# Mutations at the interface of a nanobody with the DTX2 WWE domain

The target was a WWE domain of human DTX2, a probable E3 ubiquitin-protein ligase. The site lay mainly on its β-strands, and the binder was a 119-residue nanobody (VHH).

Target sequence: SLVQVYTSPAAVAVWEWQDGLGTWHPYSATVCSFIEQQFVQQKGQRFGLGSLAHSIPLGQADPSLAPYIIDLPSWTQFRQDTGTMRAVRR

Starting nanobody: EVQLVESGGGLVQAGGSLRLSCAASGFTFSSSYMGWYRQAPGKQRVVVASIGKSGTTDYANSVKGRFTISRDNAKNTVYLQMNSLKPEDTAVYYCARVSIVGSGLYISWGQGTQVTVSS

Predicted structure:
């Protein structure tokens, strides 16, 4: 059935960001999947693709997150309008 | 060529203080977002403090109240005042400059300065 074709993989990484009080918040499932896709590509685990996309603009996965970009090498969520830098983890 | 040169690291006893400096060149300093990151052995590099173009600051919770980031646009220098140091603060500290070009975010790094806090 088409429903089974849409089933996500059994193991999906949860990405979190840390707020100013030190509390970790998960991104939504859609945003987590978006981040994880870029993370896997950056690690070069796909044949013939060595993408080094360092910037993950979260607005592409969720328009309410338009100001935010993740930089994977530094494990940082960057807010474009203020310059605020918050830690991320996988 | 972007250059970031950190200084001021060293060995200090727990409870002590250090002031890190980062001399910057090769870009328009006053229009850049700057930050301090640290990396302990075997750990990933993480942001500890950031400062925006207009002076807006932000801190990791683990250093809030103890560390102060500041900038001097006339001297092209960013500082990190570190007070009440703990052994857990032991790391190589890196100055970072963040640039946005189009939709891309790019970070330039200094070579780092070692901070060691003995118990």
């Amino acid at each position: 059935s088409l429903v089974q074709v849409y089933t996500s993989p059994a193991a999906v990484a949860v990405w979190e960001w840390q707020d100013g009080l030190g509390t970790w918040h998960p991104y939504s499932a859609t945003v987590c999947s978006f981040i994880e896709q870029q993370f896997v590509q950056q690690k070069g685990q796909r044949f013939g693709l060595g993408s080094l996309a360092h910037s993950i603009p979260l607005g592409q996965a969720d328009p309410s997150l338009a100001p935010y970009i993740i930089d994977l090498p530094s494990w940082t969520q960057f807010r474009q309008d203020t310059g605020t830098m918050r830690a991320v983890r996988r | 060529e972007v250059q970031l040169v950190e200084s001021g690291g060293g060995l200090v006893q727990a409870g002590g203080s250090l002031r890190l400096s980062c001399a910057a060149s090769g870009f328009t300093f006053s229009s850049s977002y700057m930050g301090w990151y640290r990396q302990a052995p075997g750990k990933q590099r993480v942001v500890v403090a950031s400062i925006g173009k207009s002076g807006t600051t932000d801190y990791a919770n683990s250093v809030k109240g103890r560390f102060t980031i500041s900038r001097d646009n006339a001297k092209n220098t960013v500082y990190l005042q570190m007070n009440s140091l703990k052994p857990e603060d032991t790391a190589v500290y890196y100055c970072a400059r963040v640039s946005i070009v189009g939709s891309g975010l790019y970070i330039s790094w200094g070579q780092g300065t070692q901070v060691t806090v003995s118990s």

The site combined the nonpolar target residues I69, F78 and M85 with polar S55, T76 and Q80 and charged D71 and R86. Numbering ran sequentially along each chain, without an antibody scheme. All structures and changes in binding were computed, and none was measured. Each design was built from, and compared with, the best sequence so far, called the working design.

## 1. S103Y+I107R

S103Y+I107R rendered the binder neither more nor less potent in predicted binding. In CDR3, I107 had rested against target D71; arginine added a salt bridge to that carboxylate and reached target P73, while binder position 103 stayed peripheral. The cost of desolvating the charges may have offset their attraction. The starting sequence remained the working design.

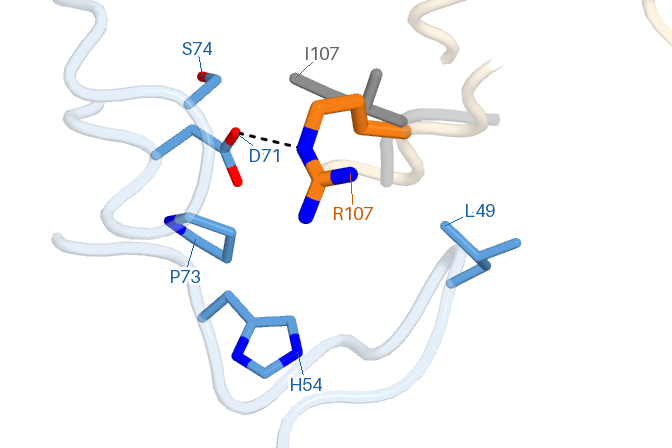
I107R near target D71, P73 and S74, with the old side chain in gray, the new one in orange and target residues in blue. Only one of the repeated predictions is pictured each time, with dashes for its possible hydrogen bonds; the discussion ignores those that don't recur across predictions.

## 2. V98L+L105A+I107L

Per the model, V98L+L105A+I107L probably lowered affinity. Within CDR3, L98 still met target F78 and M85, and A105 kept the backbone hydrogen bond to target S55. However, both A105 and L107 lost contact with target D71, with L107 lying against F78 instead. Leaving D71 uncovered was a plausible cause, and the mutations were dropped.

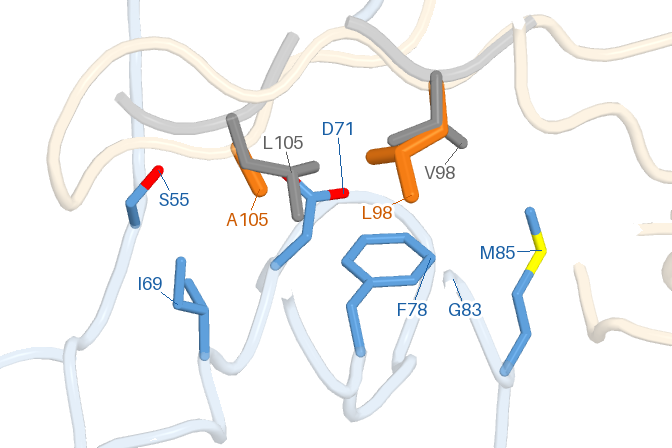
L105A and V98L among target S55, I69, D71, F78 and M85.

## 3. Y33P+S50I

For Y33P+S50I, the computed call was far worse. In CDR1, Y33 had covered target F78, T82 and G83 and hydrogen-bonded to the Q80 backbone, while S50 in CDR2 had adjoined target M85. The mutant could not be placed reliably, leaving its contacts unknown. Proline may have distorted CDR1 while removing the aromatic ring, or isoleucine may have crowded M85.

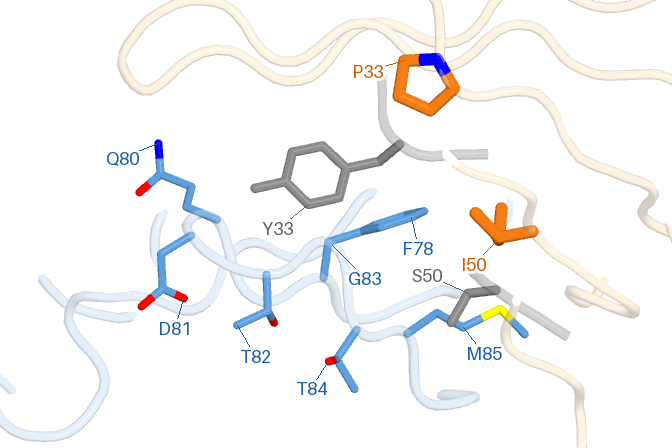
Y33P and S50I with target F78, Q80, T82, G83 and M85.

## 4. Y33S+D58Y+G104V

When Y33S+D58Y+G104V was introduced, the model showed looser binding. S33 no longer reached target F78 or Q80. In CDR2, Y58 lay against target M85 and R86 but could not reproduce the aspartate's salt bridge to R86. Either loss could have mattered, whereas V104 in CDR3 only grazed target S55, as glycine had.

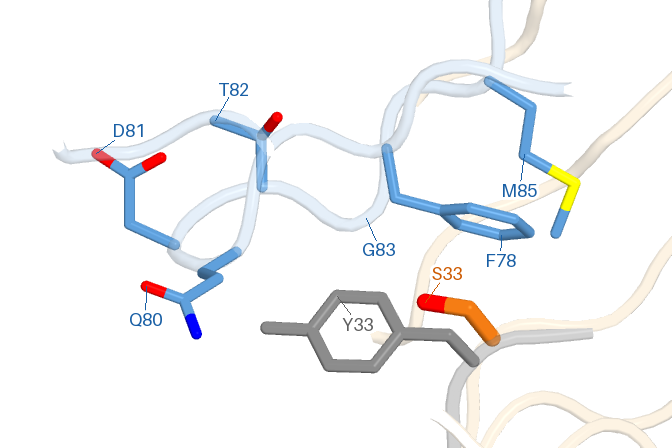
Y33S with target F78, Q80, T82, G83 and M85.

## 5. Y33M+D58W

With Y33M+D58W, the binder was expected to bind far less tightly. No dependable bound structure emerged. Flexible methionine replaced the ring facing target F78, and bulky, neutral tryptophan replaced the charge paired with target R86. Both changes were plausible liabilities, but their effects could not be separated.

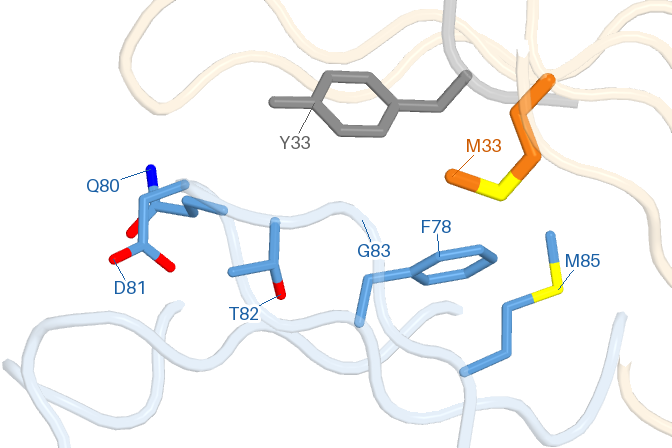
Y33M with target F78, Q80, T82 and G83.

## 6. D58Q+S103V+I107A

D58Q+S103V+I107A rendered the binder far less potent in predicted binding, and its placement was too uncertain to interpret. Glutamine lacked the charge that D58 had offered target R86, and alanine removed most of the side chain that had met target D71. These seemed likelier causes than the loss of S103, which had only skimmed target S55 and I69.

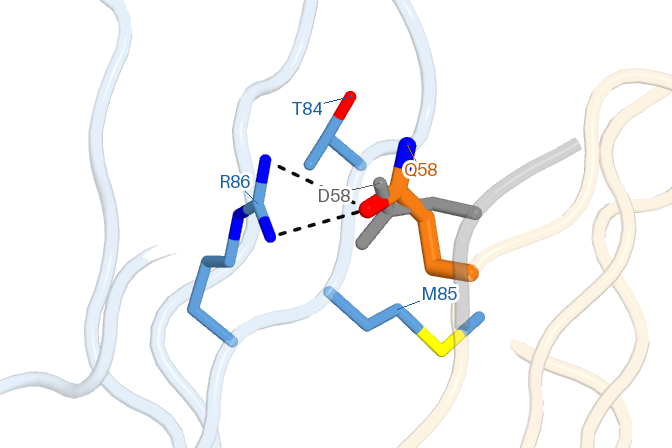
D58Q with target T84, M85 and R86.

## 7. I100L+L105S

Per the model, I100L+L105S probably did not alter affinity. In CDR3, L100 retained contact with target F78 but not Q80. S105 gave up target I69, kept the backbone bond to S55 and added hydrogen bonds to S55 and D71. Its hydroxyl may have compensated for the lost nonpolar surface. The working design was unchanged.

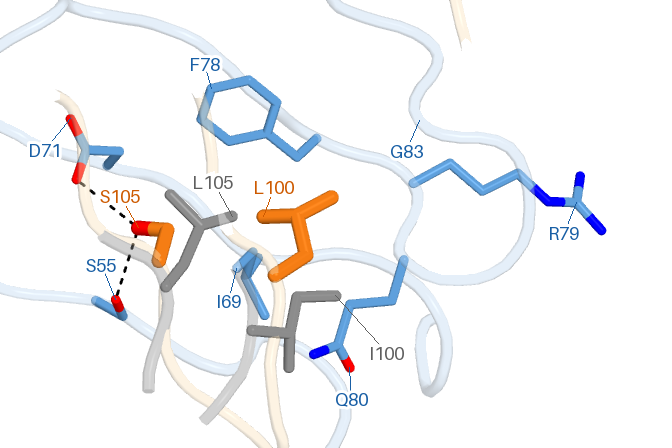
L105S and I100L with target S55, I69, D71, F78 and Q80.

## 8. I107R

For I107R alone, the computed call was no difference. Arginine again preserved the isoleucine's contact with target D71, added a salt bridge and reached target P73, although binder L105 lost contact with target F78. Charge pairing here thus brought no apparent net benefit, and the mutation was not retained.

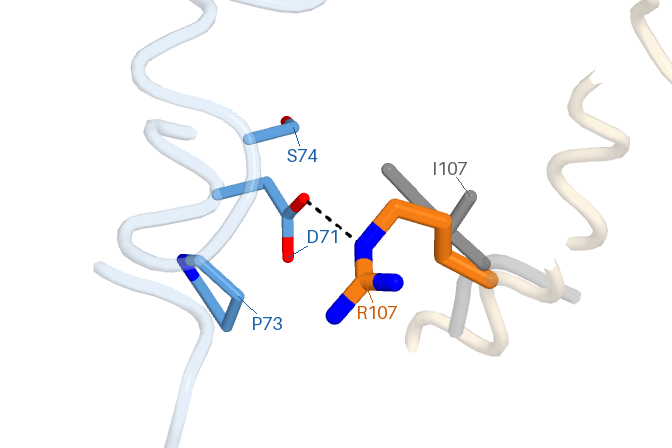
I107R beside target D71, P73 and S74.

## 9. Y33V

When Y33V was introduced, the model showed looser binding. Valine still met target F78 and G83 but lost T82 and the hydrogen bond to the Q80 backbone. New contacts from framework R45 to target F47 and G48 did not make up the difference. This isolated mutation suggested that a small hydrophobic side chain could not replace a broad ring.

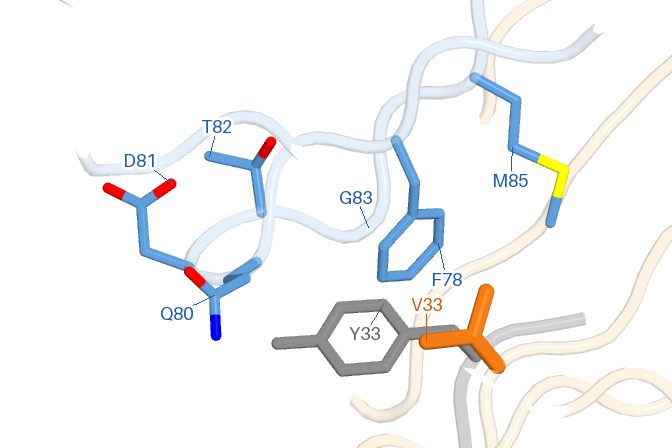
Y33V with target F78, Q80, T82 and G83.

## 10. G104V

With G104V, the binder was expected to bind slightly more tightly. Glycine had brushed target S55, and valine brushed both A53 and S55. Such marginal contacts explained little, although replacing glycine may have restrained CDR3. This became the working design.

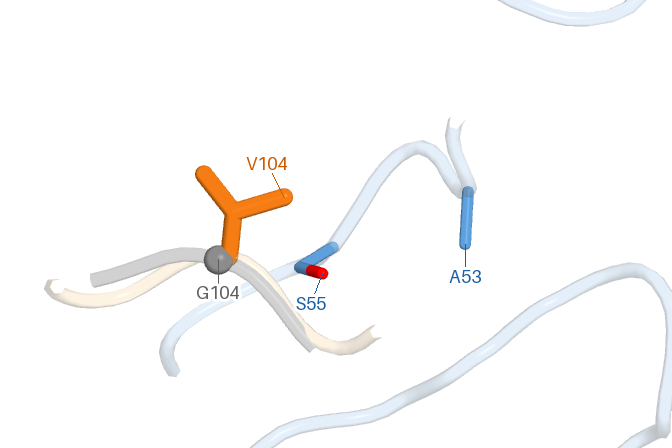
G104V beside target A53 and S55.

## 11. I100L+L105T+Y106W

I100L+L105T+Y106W left predicted binding neither stronger nor weaker. T105 lost the leucine's contact with target F78 but, like serine earlier, hydrogen-bonded to target S55 and D71, suggesting another even exchange. Elsewhere in CDR3, L100 still met target F78 and Q80, and W106 lay against target L52 as tyrosine had. None was carried forward.

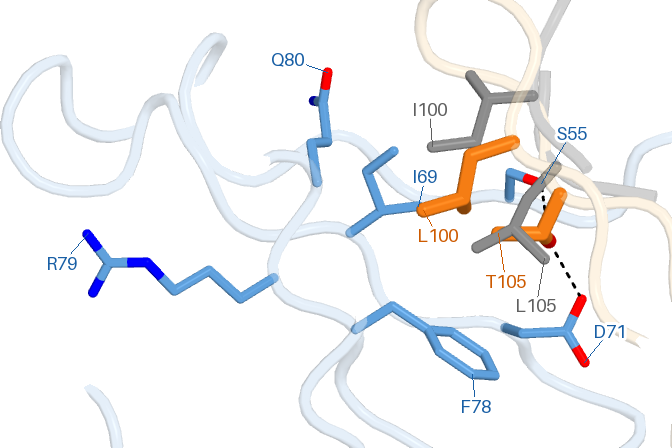
L105T and I100L with target S55, I69, D71, F78 and Q80.

## 12. S103G+Y106H

Per the model, S103G+Y106H probably left affinity unchanged. Binder position 103 remained at the fringe of target I69, while H106 traded the tyrosine's contact with target L52 for a glancing approach to S51. Neither original side chain appeared essential, and the working design stood.

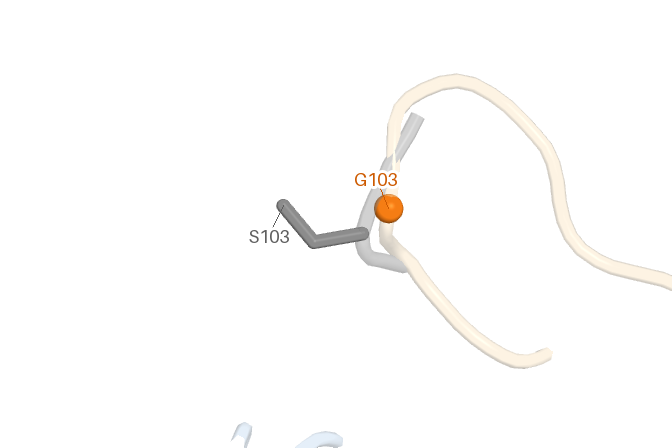
S103G, with no target residue near enough to be drawn.

## 13. I100F+V104W+I107V

For I100F+V104W+I107V, the computed call was worse. F100 added target I69 to its contacts with F78 and Q80, but binder Y33 lost its hold on F78 and the Q80 backbone, suggesting competition between the rings. W104 remained marginal despite its size, and the shorter V107 largely withdrew from target D71. No single cause was isolated, and all were discarded.

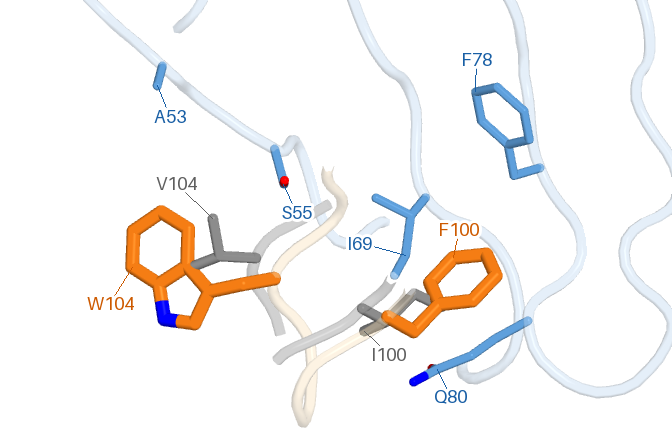
I100F and V104W with target A53, S55, I69, F78 and Q80.

## 14. Y33F+M34F

When Y33F+M34F was introduced, the model showed tighter binding. F33 preserved the contacts with target F78, T82 and G83 without the hydrogen bond to Q80, implying that the ring mattered more than the hydroxyl. Its CDR1 neighbor F34, like methionine, scarcely reached target M85 and may have acted within the nanobody's core. The contacts did not explain the gain or assign it to either mutation. Both joined G104V in the working design.

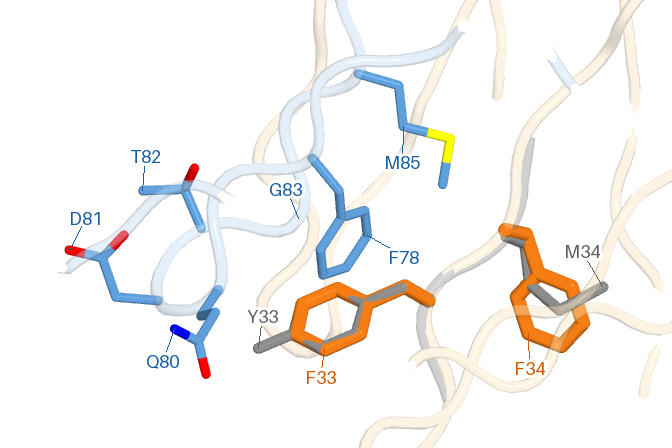
Y33F and M34F with target F78, Q80, T82, G83 and M85.

## 15. T56N+I100V+S103N

With T56N+I100V+S103N, the binder was expected to bind more tightly. In CDR2, T56 had only grazed target T82, whereas N56 hydrogen-bonded to its backbone. N103 kept the contact with target P57 that serine made in the working design and added a hydrogen bond to target Q80. The smaller V100 still met target F78 and Q80. The new amide bonds offered a plausible explanation, although no mutation was tested alone. All were kept.

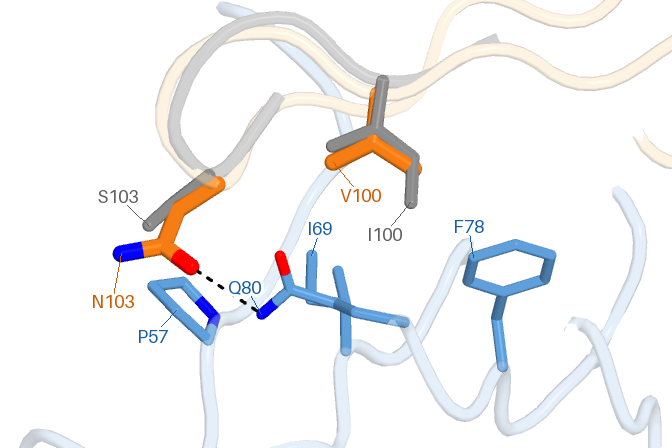
S103N and I100V with target P57, I69, F78 and Q80.

## The final design

Design 15 was the best overall, carrying Y33F+M34F+T56N+I100V+S103N+G104V. It was predicted to bind far better than the starting nanobody, with moderate confidence in the modelled interface.

Final sequence: EVQLVESGGGLVQAGGSLRLSCAASGFTFSSSFFGWYRQAPGKQRVVVASIGKSGNTDYANSVKGRFTISRDNAKNTVYLQMNSLKPEDTAVYYCARVSVVGNVLYISWGQGTQVTVSS

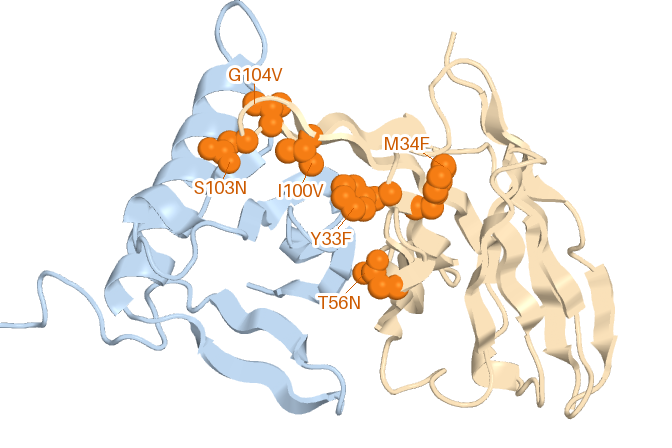
The whole final complex, with the target in pale blue, the binder in pale orange and side chains that differ from the start as orange spheres.

## What the predictions favored

The modelled interface centered on target F78 and M85. Binder F33, V98, V100 and L105 surrounded F78, while Y37, V47, S50 and V98 met M85. Unmutated framework residues extended the surface, including Y37 bonded to target T76 and K64 to the target G20 backbone.

The predictions favored an aromatic ring at binder position 33, a medium or small aliphatic residue at 100 and, slightly, valine over glycine at 104. Position 105 accepted leucine or a small hydroxyl residue bonding to target S55 and D71, and position 107 accepted isoleucine or arginine, both of which reached D71. The best design also had phenylalanine at 34, hydrogen-bonding asparagines at 56 and 103, and aspartate at 58 opposite target R86.

The clearest change to avoid was loss of the aromatic ring at 33. Replacing D58, placing phenylalanine at 100 and withdrawing position 107 from target D71 also accompanied weaker predicted binding, although only in combination with other mutations.